A binder for the bacterial cold-shock DNA-binding protein faces a mixed chemical problem. The site presents exposed aromatic rings on beta strands, with lysines and polar side chains around them. Covering rings takes nonpolar surface, but shutting water away from nearby charges is costly unless they find partners. The effects on binding described here are judged computationally, and the structures too are modelled rather than measured.

Target sequence: MMQGKVKWFNNDKGYGFIEYDKLSDIFVHYSAIIKDGYKTLNEGAIVDFKLIETSKGLQAIDVVEQEMTTIK

Starting minibinder, 92 residues: MSEREELKELLEEIIEELEELIEEFGGKEEYRDLINFFRNFMSNNLEEARDFLKKLKKKVERAKNARDLEEIMDFIVEYIVYELEKERERRR

Co-folded model of the target and the binder:
Amino acid sequence: MMQGKVKWFNNDKGYGFIEYDKLSDIFVHYSAIIKDGYKTLNEGAIVDFKLIETSKGLQAIDVVEQEMTTIK
Amino acid sequence: MSEREELKELLEEIIEELEELIEEFGGKEEYRDLINFFRNFMSNNLEEARDFLKKLKKKVERAKNARDLEEIMDFIVEYIVYELEKERERRR
């Protein structure tokens, strides 16, 4: 399990990026978000997610928005 | 020159053209994040992506305005999502 910060998320297009390291971003599509209703993320929000390695590279899954202050 | 090297050159040409379109039609920083991810993503899939890259190249060459650029970026996202979803299905 990883924690990161939403760099930006385009609500209309349904994708964005999570920053989980100062030099690392990861693509997030709305289908990977665990949320009732319309699946969006707030820019700057703290998220928990799984970072998995695949033959296609890293991907983010099971993205959950949290309001925690412990992530830097 | 091998097929992998040819496809790598095609990818880099596409990336250069996309960056030119971004400067000409609009400088969304969001597009640069997507292009950076796309470059790395495609490097892991290069030979399997031949047909996609050829279609993408044609779309980029024909782009005339910001709407065309947006459609191209949507096309890229759809490919990324499709490939990522295939990997998740394999892991079940």

The binder engages mainly through two helices. On helix 2, Glu30, Asp33, Leu34 and Phe37 cover the target's Trp8, Tyr15, Phe17 and Phe27. On helix 4, Val77, Ile80, Val81 and Leu84 gather around target Phe27. Binder Glu70 and Asp74 form salt bridges with target Lys13, as binder Glu48 and Glu83 do with target Lys56.

All mutations are in the binder. Each mutant is made from, and compared with, the best design so far, which we call the reference. Its mutations carry forward only if it becomes the new reference.

## Mutant 1: Leu34 and Glu87

With alanine in place of Leu34 and glutamine in place of Glu87, the predicted grip on the target loosens. Leucine lies against target Tyr15, Phe17 and Phe27, whereas alanine only grazes Tyr15 and Phe17. Glutamine stays against target Thr54 and Lys56 but lacks the hydrogen bond to Ser55. Uncovering the rings is a plausible cost, though the two mutations cannot be separated.

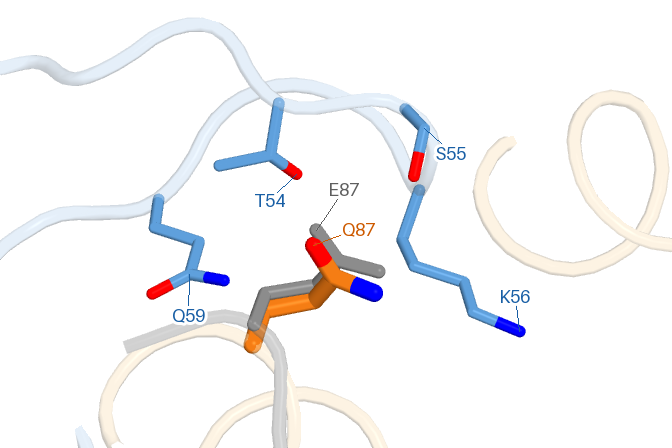
Glutamine in place of Glu87 near target Thr54, Ser55 and Lys56, with the old side chain gray, the new one orange and target residues blue. Throughout, dashed lines are the polar contacts of just the one model drawn; only those that persist from model to model count as bonds in the text.

## Mutant 2: Asp33 and Arg91

Versus the reference, a mutant with glutamate in place of Asp33 and serine in place of Arg91 is predicted to bind worse. The longer acid keeps the salt bridge to target Lys7 and the hydrogen bond to Trp8, but leaves Phe17. Serine gives up arginine's faint contact with target Ile52 and Thr54. Preserving a charge need not preserve a fit.

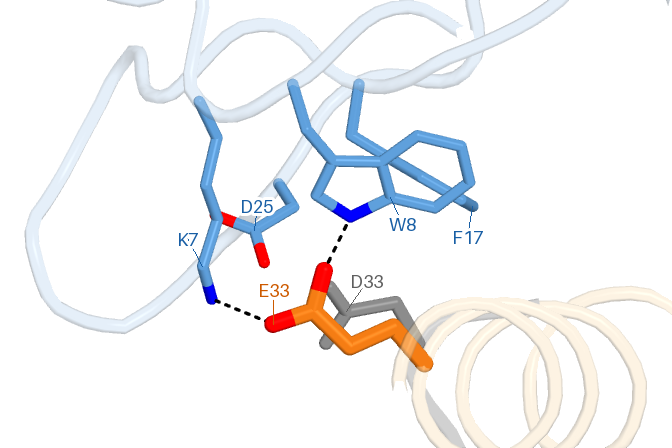
Glutamate in place of Asp33, with target Lys7, Trp8, Phe17 and Asp25.

## Mutant 3: Leu34 and Glu83

Putting phenylalanine in place of Leu34 and isoleucine in place of Glu83 is expected to weaken binding. Although larger than leucine, phenylalanine meets only target Tyr15 and Phe17, missing Phe27. Isoleucine touches target Lys56 but cannot pair with its charge, and binder Asn44 loses contact with that lysine. Poorer shape matching or the missing salt bridge could be responsible.

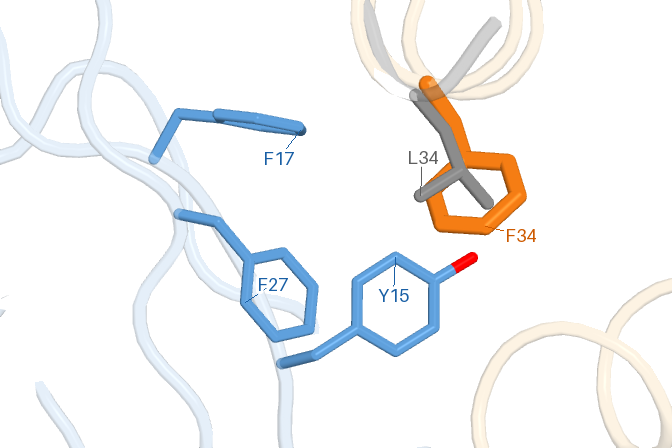
Phenylalanine in place of Leu34, with target Tyr15, Phe17 and Phe27.

## Mutant 4: Phe41 and Val81

With tyrosine in place of Phe41 and leucine in place of Val81, the modelled grip loosens. Both keep their target partners, Lys56 for tyrosine and Phe27 and His29 for leucine. Elsewhere, binder Arg91 gains target Ile52, but binder Asn44, Glu70 and Asp74 stop resting against the target's lysines. The added bulk may disturb how the helices sit.

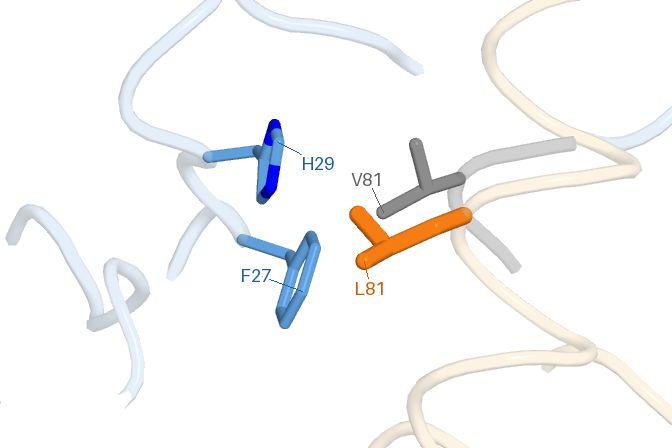
Leucine in place of Val81, with target Phe27 and His29.

## Mutant 5: Glu30 and Ile80

Versus the reference, methionine in place of both Glu30 and Ile80 gives about equal predicted binding. Met30 rests on target Trp8 as glutamate does, while Met80 loses isoleucine's contact with target Phe27 and finds no lasting substitute. That contact may be dispensable because other binder side chains still cover the ring.

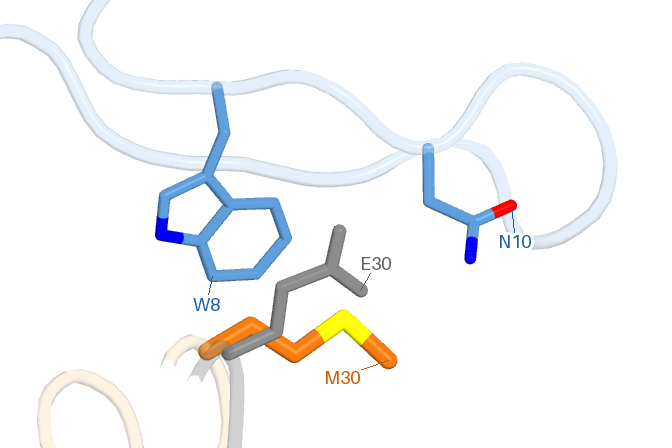
Methionine in place of Glu30, with target Trp8 and Asn10.

## Mutant 6: Glu30 and Arg88

Introducing tryptophan in place of Glu30 and glutamine in place of Arg88 is predicted to make binding weaker. Tryptophan reaches target Tyr15 as well as Trp8, but binder Leu34 loses that tyrosine, so the gain may be merely an exchange. Glutamine abandons arginine's contact with target Ile61 and only brushes Ser31 and Gln59, another possible cost.

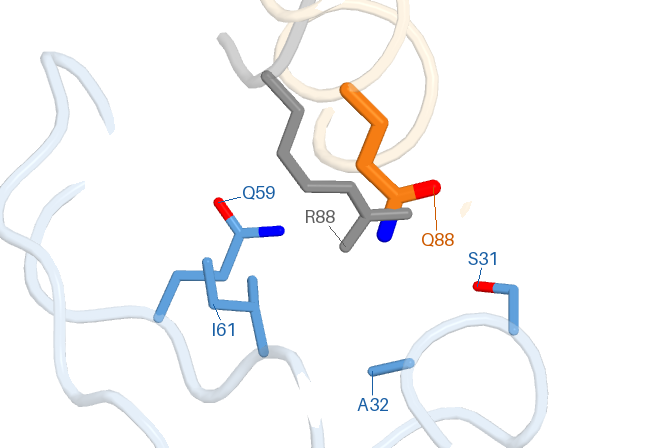
Glutamine in place of Arg88, with target Ser31, Gln59 and Ile61.

## Mutant 7: Phe41 and Glu87

With methionine in place of Phe41 and alanine in place of Glu87, the predicted grip tightens. Methionine still lies against target Lys56, and alanine keeps target Thr54 and Lys56 without the hydrogen bond to Ser55.

The surroundings adjust. Binder Glu30 gains a hydrogen bond to target Asn10, and binder Phe37 and Leu84 reach target Gly57 and Lys56, respectively. Binder Leu34 lets go of target Phe27, and binder Asn44 of target Lys56. A flexible side chain and a small one may together let the binder settle against this loop. Both mutations enter the new reference.

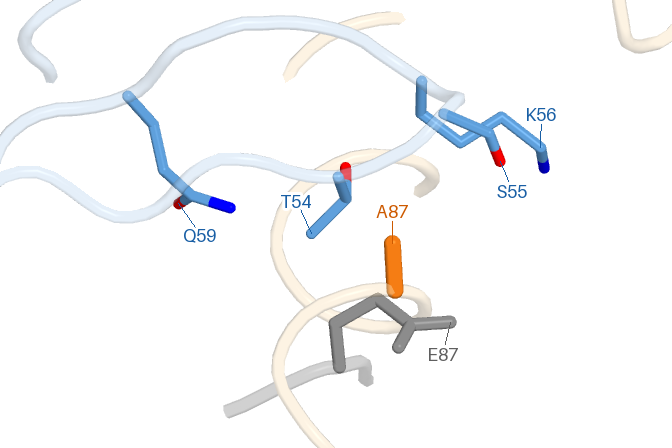
Alanine in place of Glu87, with target Thr54, Ser55 and Lys56.

## Mutant 8: Leu34 and Val77

Versus the new reference, a mutant with histidine in place of Leu34 and leucine in place of Val77 is computed to bind far worse. Leu34 now spans target Trp8, Tyr15 and Phe17, of which histidine retains only Trp8. Leu77 keeps valine's contact with target Tyr15. Binder Asp33 also leaves target Phe17, so poorer coverage of the aromatic patch is a likely explanation.

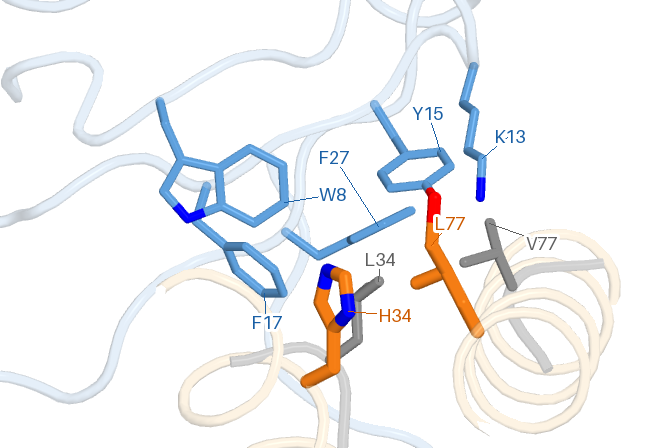
Histidine in place of Leu34 and leucine in place of Val77, with target Trp8, Tyr15, Phe17 and Phe27.

## Mutant 9: Leu84 and Glu85

Putting histidine in place of Leu84 and proline in place of Glu85 is expected to weaken binding. Leu84 nestles among target Phe27, Lys56, Gly57 and Gln59, with a backbone hydrogen bond to Gln59. In the mutant the binder shifts, and histidine meets only target Ile61. Proline loses a glancing contact with target Ser31 and, having no amide hydrogen, may also distort helix 4.

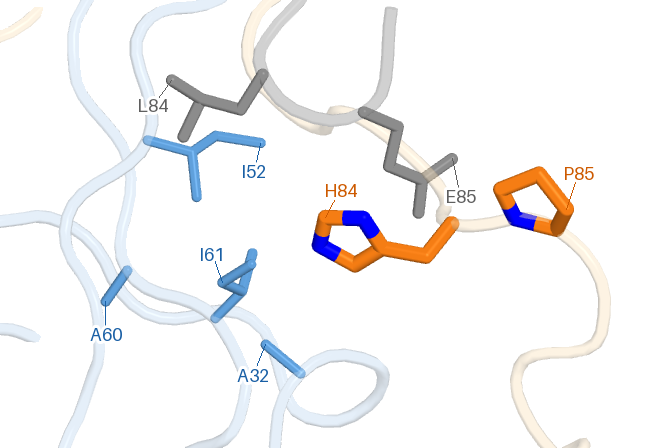
Histidine in place of Leu84 and proline in place of Glu85 near target Ile52 and Ile61, with the old binder overlaid on the new pose.

## Mutant 10: Leu34 and Ala87

With tyrosine in place of both Leu34 and Ala87, the modelled grip loosens sharply. Tyr34 keeps target Trp8, Tyr15 and Phe17, and Tyr87 keeps target Thr54 and Lys56. Hydrogen bonds are both gained and lost elsewhere, so the contacts do not explain so large a drop. The rings may be too bulky for these positions.

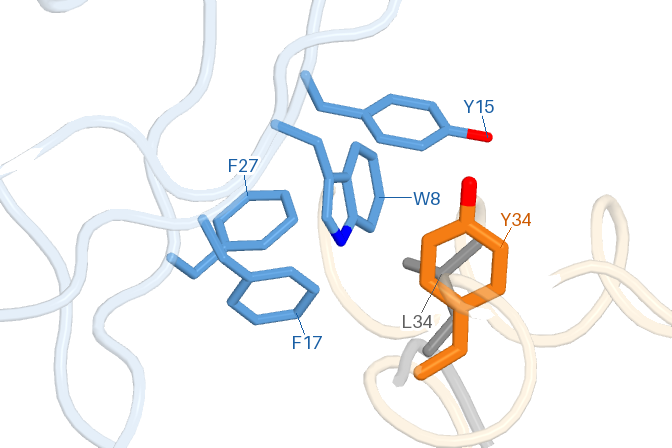
Tyrosine in place of Leu34, with target Trp8, Tyr15, Phe17 and Phe27.

## Mutant 11: Asp74 and Val81

Compared with the reference, phenylalanine in place of Asp74 and glutamine in place of Val81 give much the same predicted binding. Phenylalanine forfeits the salt bridge to target Lys13 but lies against both that lysine and Tyr15. Glutamine keeps valine's target partners, Phe27 and His29. Binder Glu70 loses its salt bridge too, so either these ion pairs contribute little or the new packing compensates.

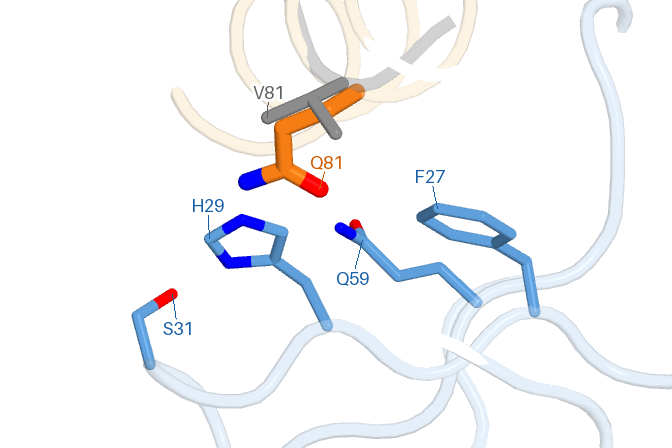
Glutamine in place of Val81, with target Phe27, His29, Ser31 and Gln59.

## Mutant 12: Leu34 and Glu70

Introducing histidine in place of Leu34 and threonine in place of Glu70 is predicted to make binding much weaker. Histidine again holds target Trp8 while losing Tyr15 and Phe17, and threonine loses glutamate's pairing with target Lys13. A second large drop with a different companion mutation points to histidine, whose polar ring probably substitutes poorly for leucine's hydrocarbon.

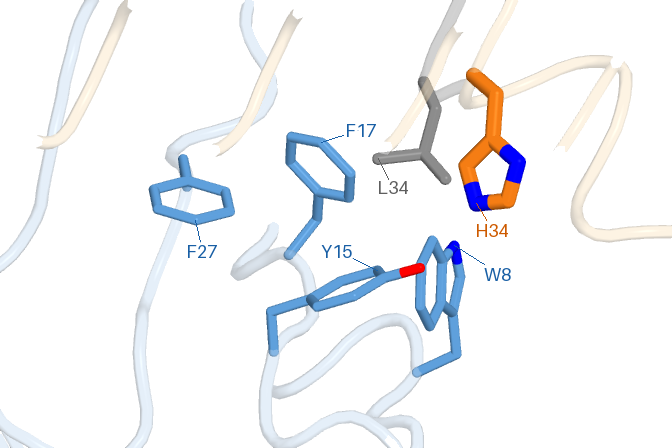
Histidine in place of Leu34, with target Trp8, Tyr15, Phe17 and Phe27.

## Mutant 13: Phe37 and Glu48

With leucine in place of Phe37 and glutamine in place of Glu48, the predicted grip neither tightens nor loosens appreciably. Leucine still covers target Phe17 and Phe27, though not Gly57. Glutamine replaces the salt bridge to target Lys56 with a hydrogen bond. Each seems to preserve enough of the original role.

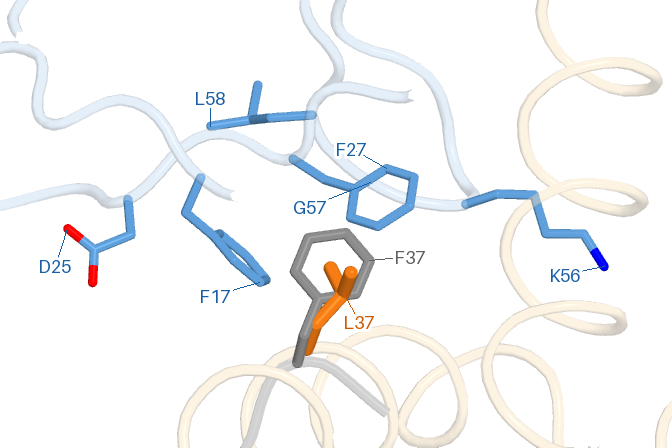
Leucine in place of Phe37, with target Phe17, Phe27 and Gly57.

## Mutant 14: Phe37 and Glu70

Versus the reference, a mutant with tyrosine in place of Phe37 and alanine in place of Glu70 is computed to bind about equally well. Tyrosine keeps target Phe17 and Phe27, and trades contact with Gly57 for a hydrogen bond to the backbone of target Leu58. Alanine loses the salt bridge to target Lys13. These effects may cancel, or each may be small.

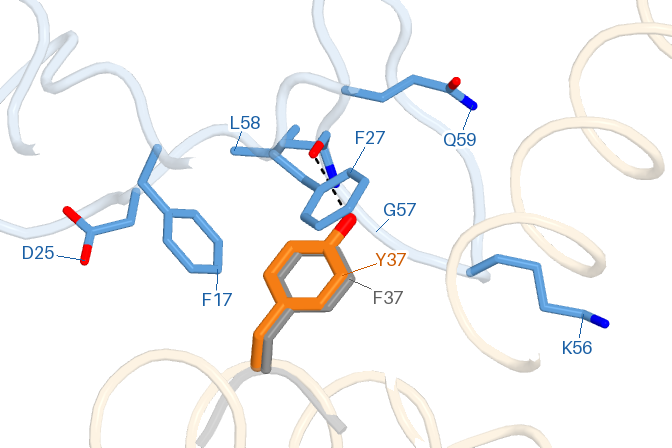
Tyrosine in place of Phe37, with target Phe17, Phe27 and Leu58.

## Mutant 15: Glu30 and Glu83

Putting arginine in place of Glu30 and glutamine in place of Glu83 is expected to leave binding about the same. Arginine stays on target Trp8, exchanging a hydrogen bond to target Asn10 for a salt bridge to target Glu43. Glutamine holds target Lys56 through a hydrogen bond instead of an ion pair. At position 30, a flexible chain along the ring may matter more than charge.

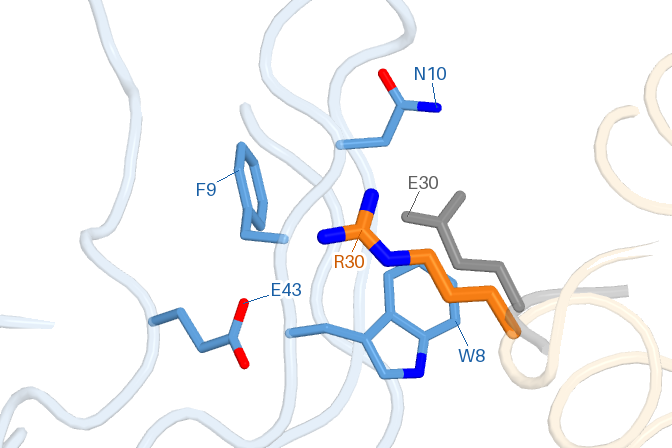
Arginine in place of Glu30, with target Trp8, Asn10 and Glu43.

## Mutant 16: Glu70 and Val81

With leucine in place of Glu70 and threonine in place of Val81, the modelled grip is essentially unchanged. Leucine merely skims target Lys13, with no salt bridge. Threonine, shaped like valine but more polar, keeps target His29 and loses Phe27. Neither lost interaction appears essential.

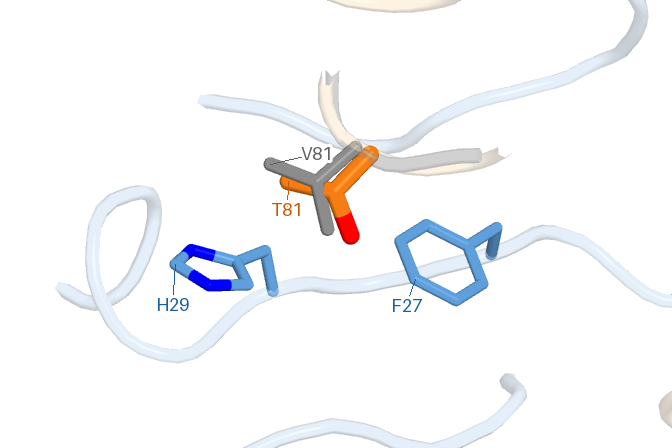
Threonine in place of Val81, with target Phe27 and His29.

## Mutant 17: Met41 and Val77

Against the reference, aspartate in place of Met41 and alanine in place of Val77 give similar predicted binding. They keep their respective contacts with target Lys56 and Tyr15, but the binder shifts. Its Leu34 regains target Phe27 as its Leu84 leaves that ring, and its Phe37 moves from target Gly57 to Ile26. The rearrangement may compensate for the smaller side chains.

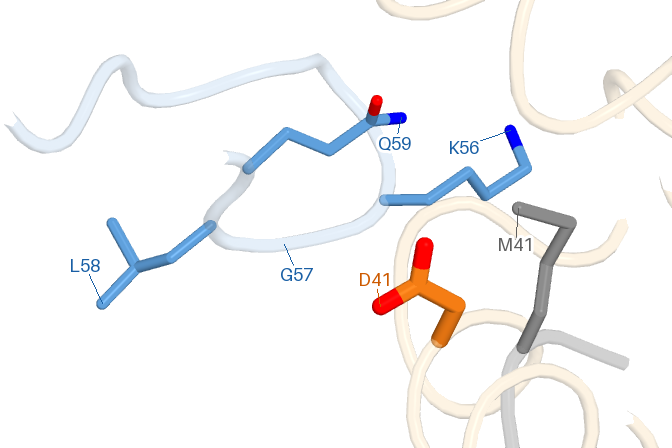
Aspartate in place of Met41, with target Lys56, Gly57, Leu58 and Gln59.

## Mutant 18: Asp74 and Leu84

Introducing asparagine in place of Asp74 and lysine in place of Leu84 is predicted to weaken binding. Asparagine loses the salt bridge to target Lys13. The binder shifts, and Lys84 leaves target Phe27, Lys56 and Gly57 to lie along Gln59 and Ile61 and hydrogen-bond to Ser31. As with histidine, a more polar residue vacates leucine's niche, suggesting that this spot prefers hydrocarbon.

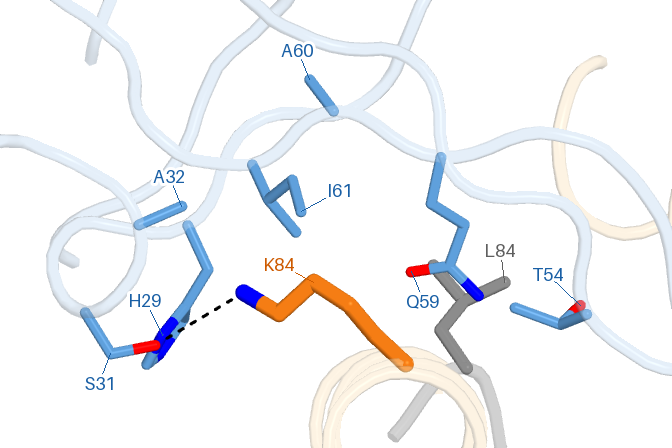
Lysine in place of Leu84, with target Ser31, Gln59 and Ile61.

## Mutant 19: Glu29 and Asn36

With arginine in place of both Glu29 and Asn36, the predicted grip tightens. Neither original residue has a lasting contact with the target, nor does Arg29. Arg36, however, forms a salt bridge with target Asp25, despite approaching the positive charge of target Lys7. It may also ease repulsion between binder Asp33 and target Asp25. The new bridge is a plausible cause, but a contribution from Arg29 cannot be excluded. Both mutations are kept.

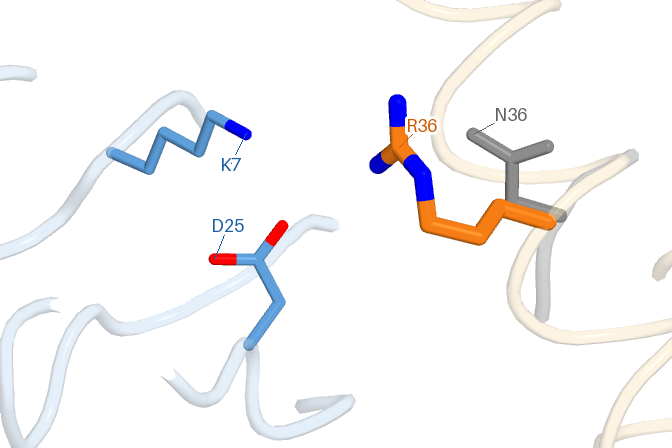
Arginine in place of Asn36, with target Lys7 and Asp25.

## What the target asks of a binder

The best design overall has arginine in place of Glu29 and Asn36, methionine in place of Phe41 and alanine in place of Glu87. It is predicted to bind better than the starting design, and its interface is modelled with confidence.

Final sequence: MSEREELKELLEEIIEELEELIEEFGGKREYRDLIRFFRNMMSNNLEEARDFLKKLKKKVERAKNARDLEEIMDFIVEYIVYELEKARERRR

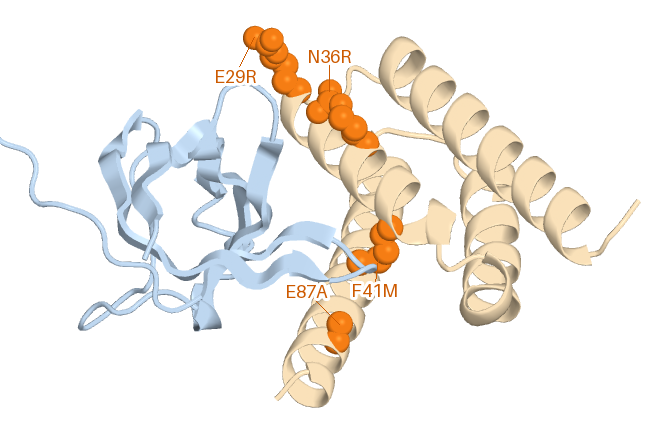
The whole final complex, with the target pale blue, the binder pale orange and side chains that differ from the start as orange spheres.

Because the mutations come in pairs, lessons about single positions are inferences. The predictions most consistently favor leucine at binder position 34, over target Trp8, Tyr15 and Phe17, and at position 84, between target Phe27 and the Lys56 loop. Position 37 covers target Phe17 and Phe27 and appears to accept phenylalanine, leucine or tyrosine.

Around this core, they favor aspartate at 33 beside target Lys7 and Trp8, arginine at 88 against target Ile61, methionine at 41 together with alanine at 87, and the arginine pair at 29 and 36, the latter reaching target Asp25. There is more freedom at binder positions 48, 70, 74 and 83, where each salt bridge is lost in some mutant with little predicted cost.

The predictions argue against alanine or aromatic rings at 34, especially histidine, and against polar or charged residues at 84. Proline within helix 4 and a bulky ring at 87 are also suspect. They favor a binder that covers the target's rings with well-fitting nonpolar side chains and offers complementary charge at the rim.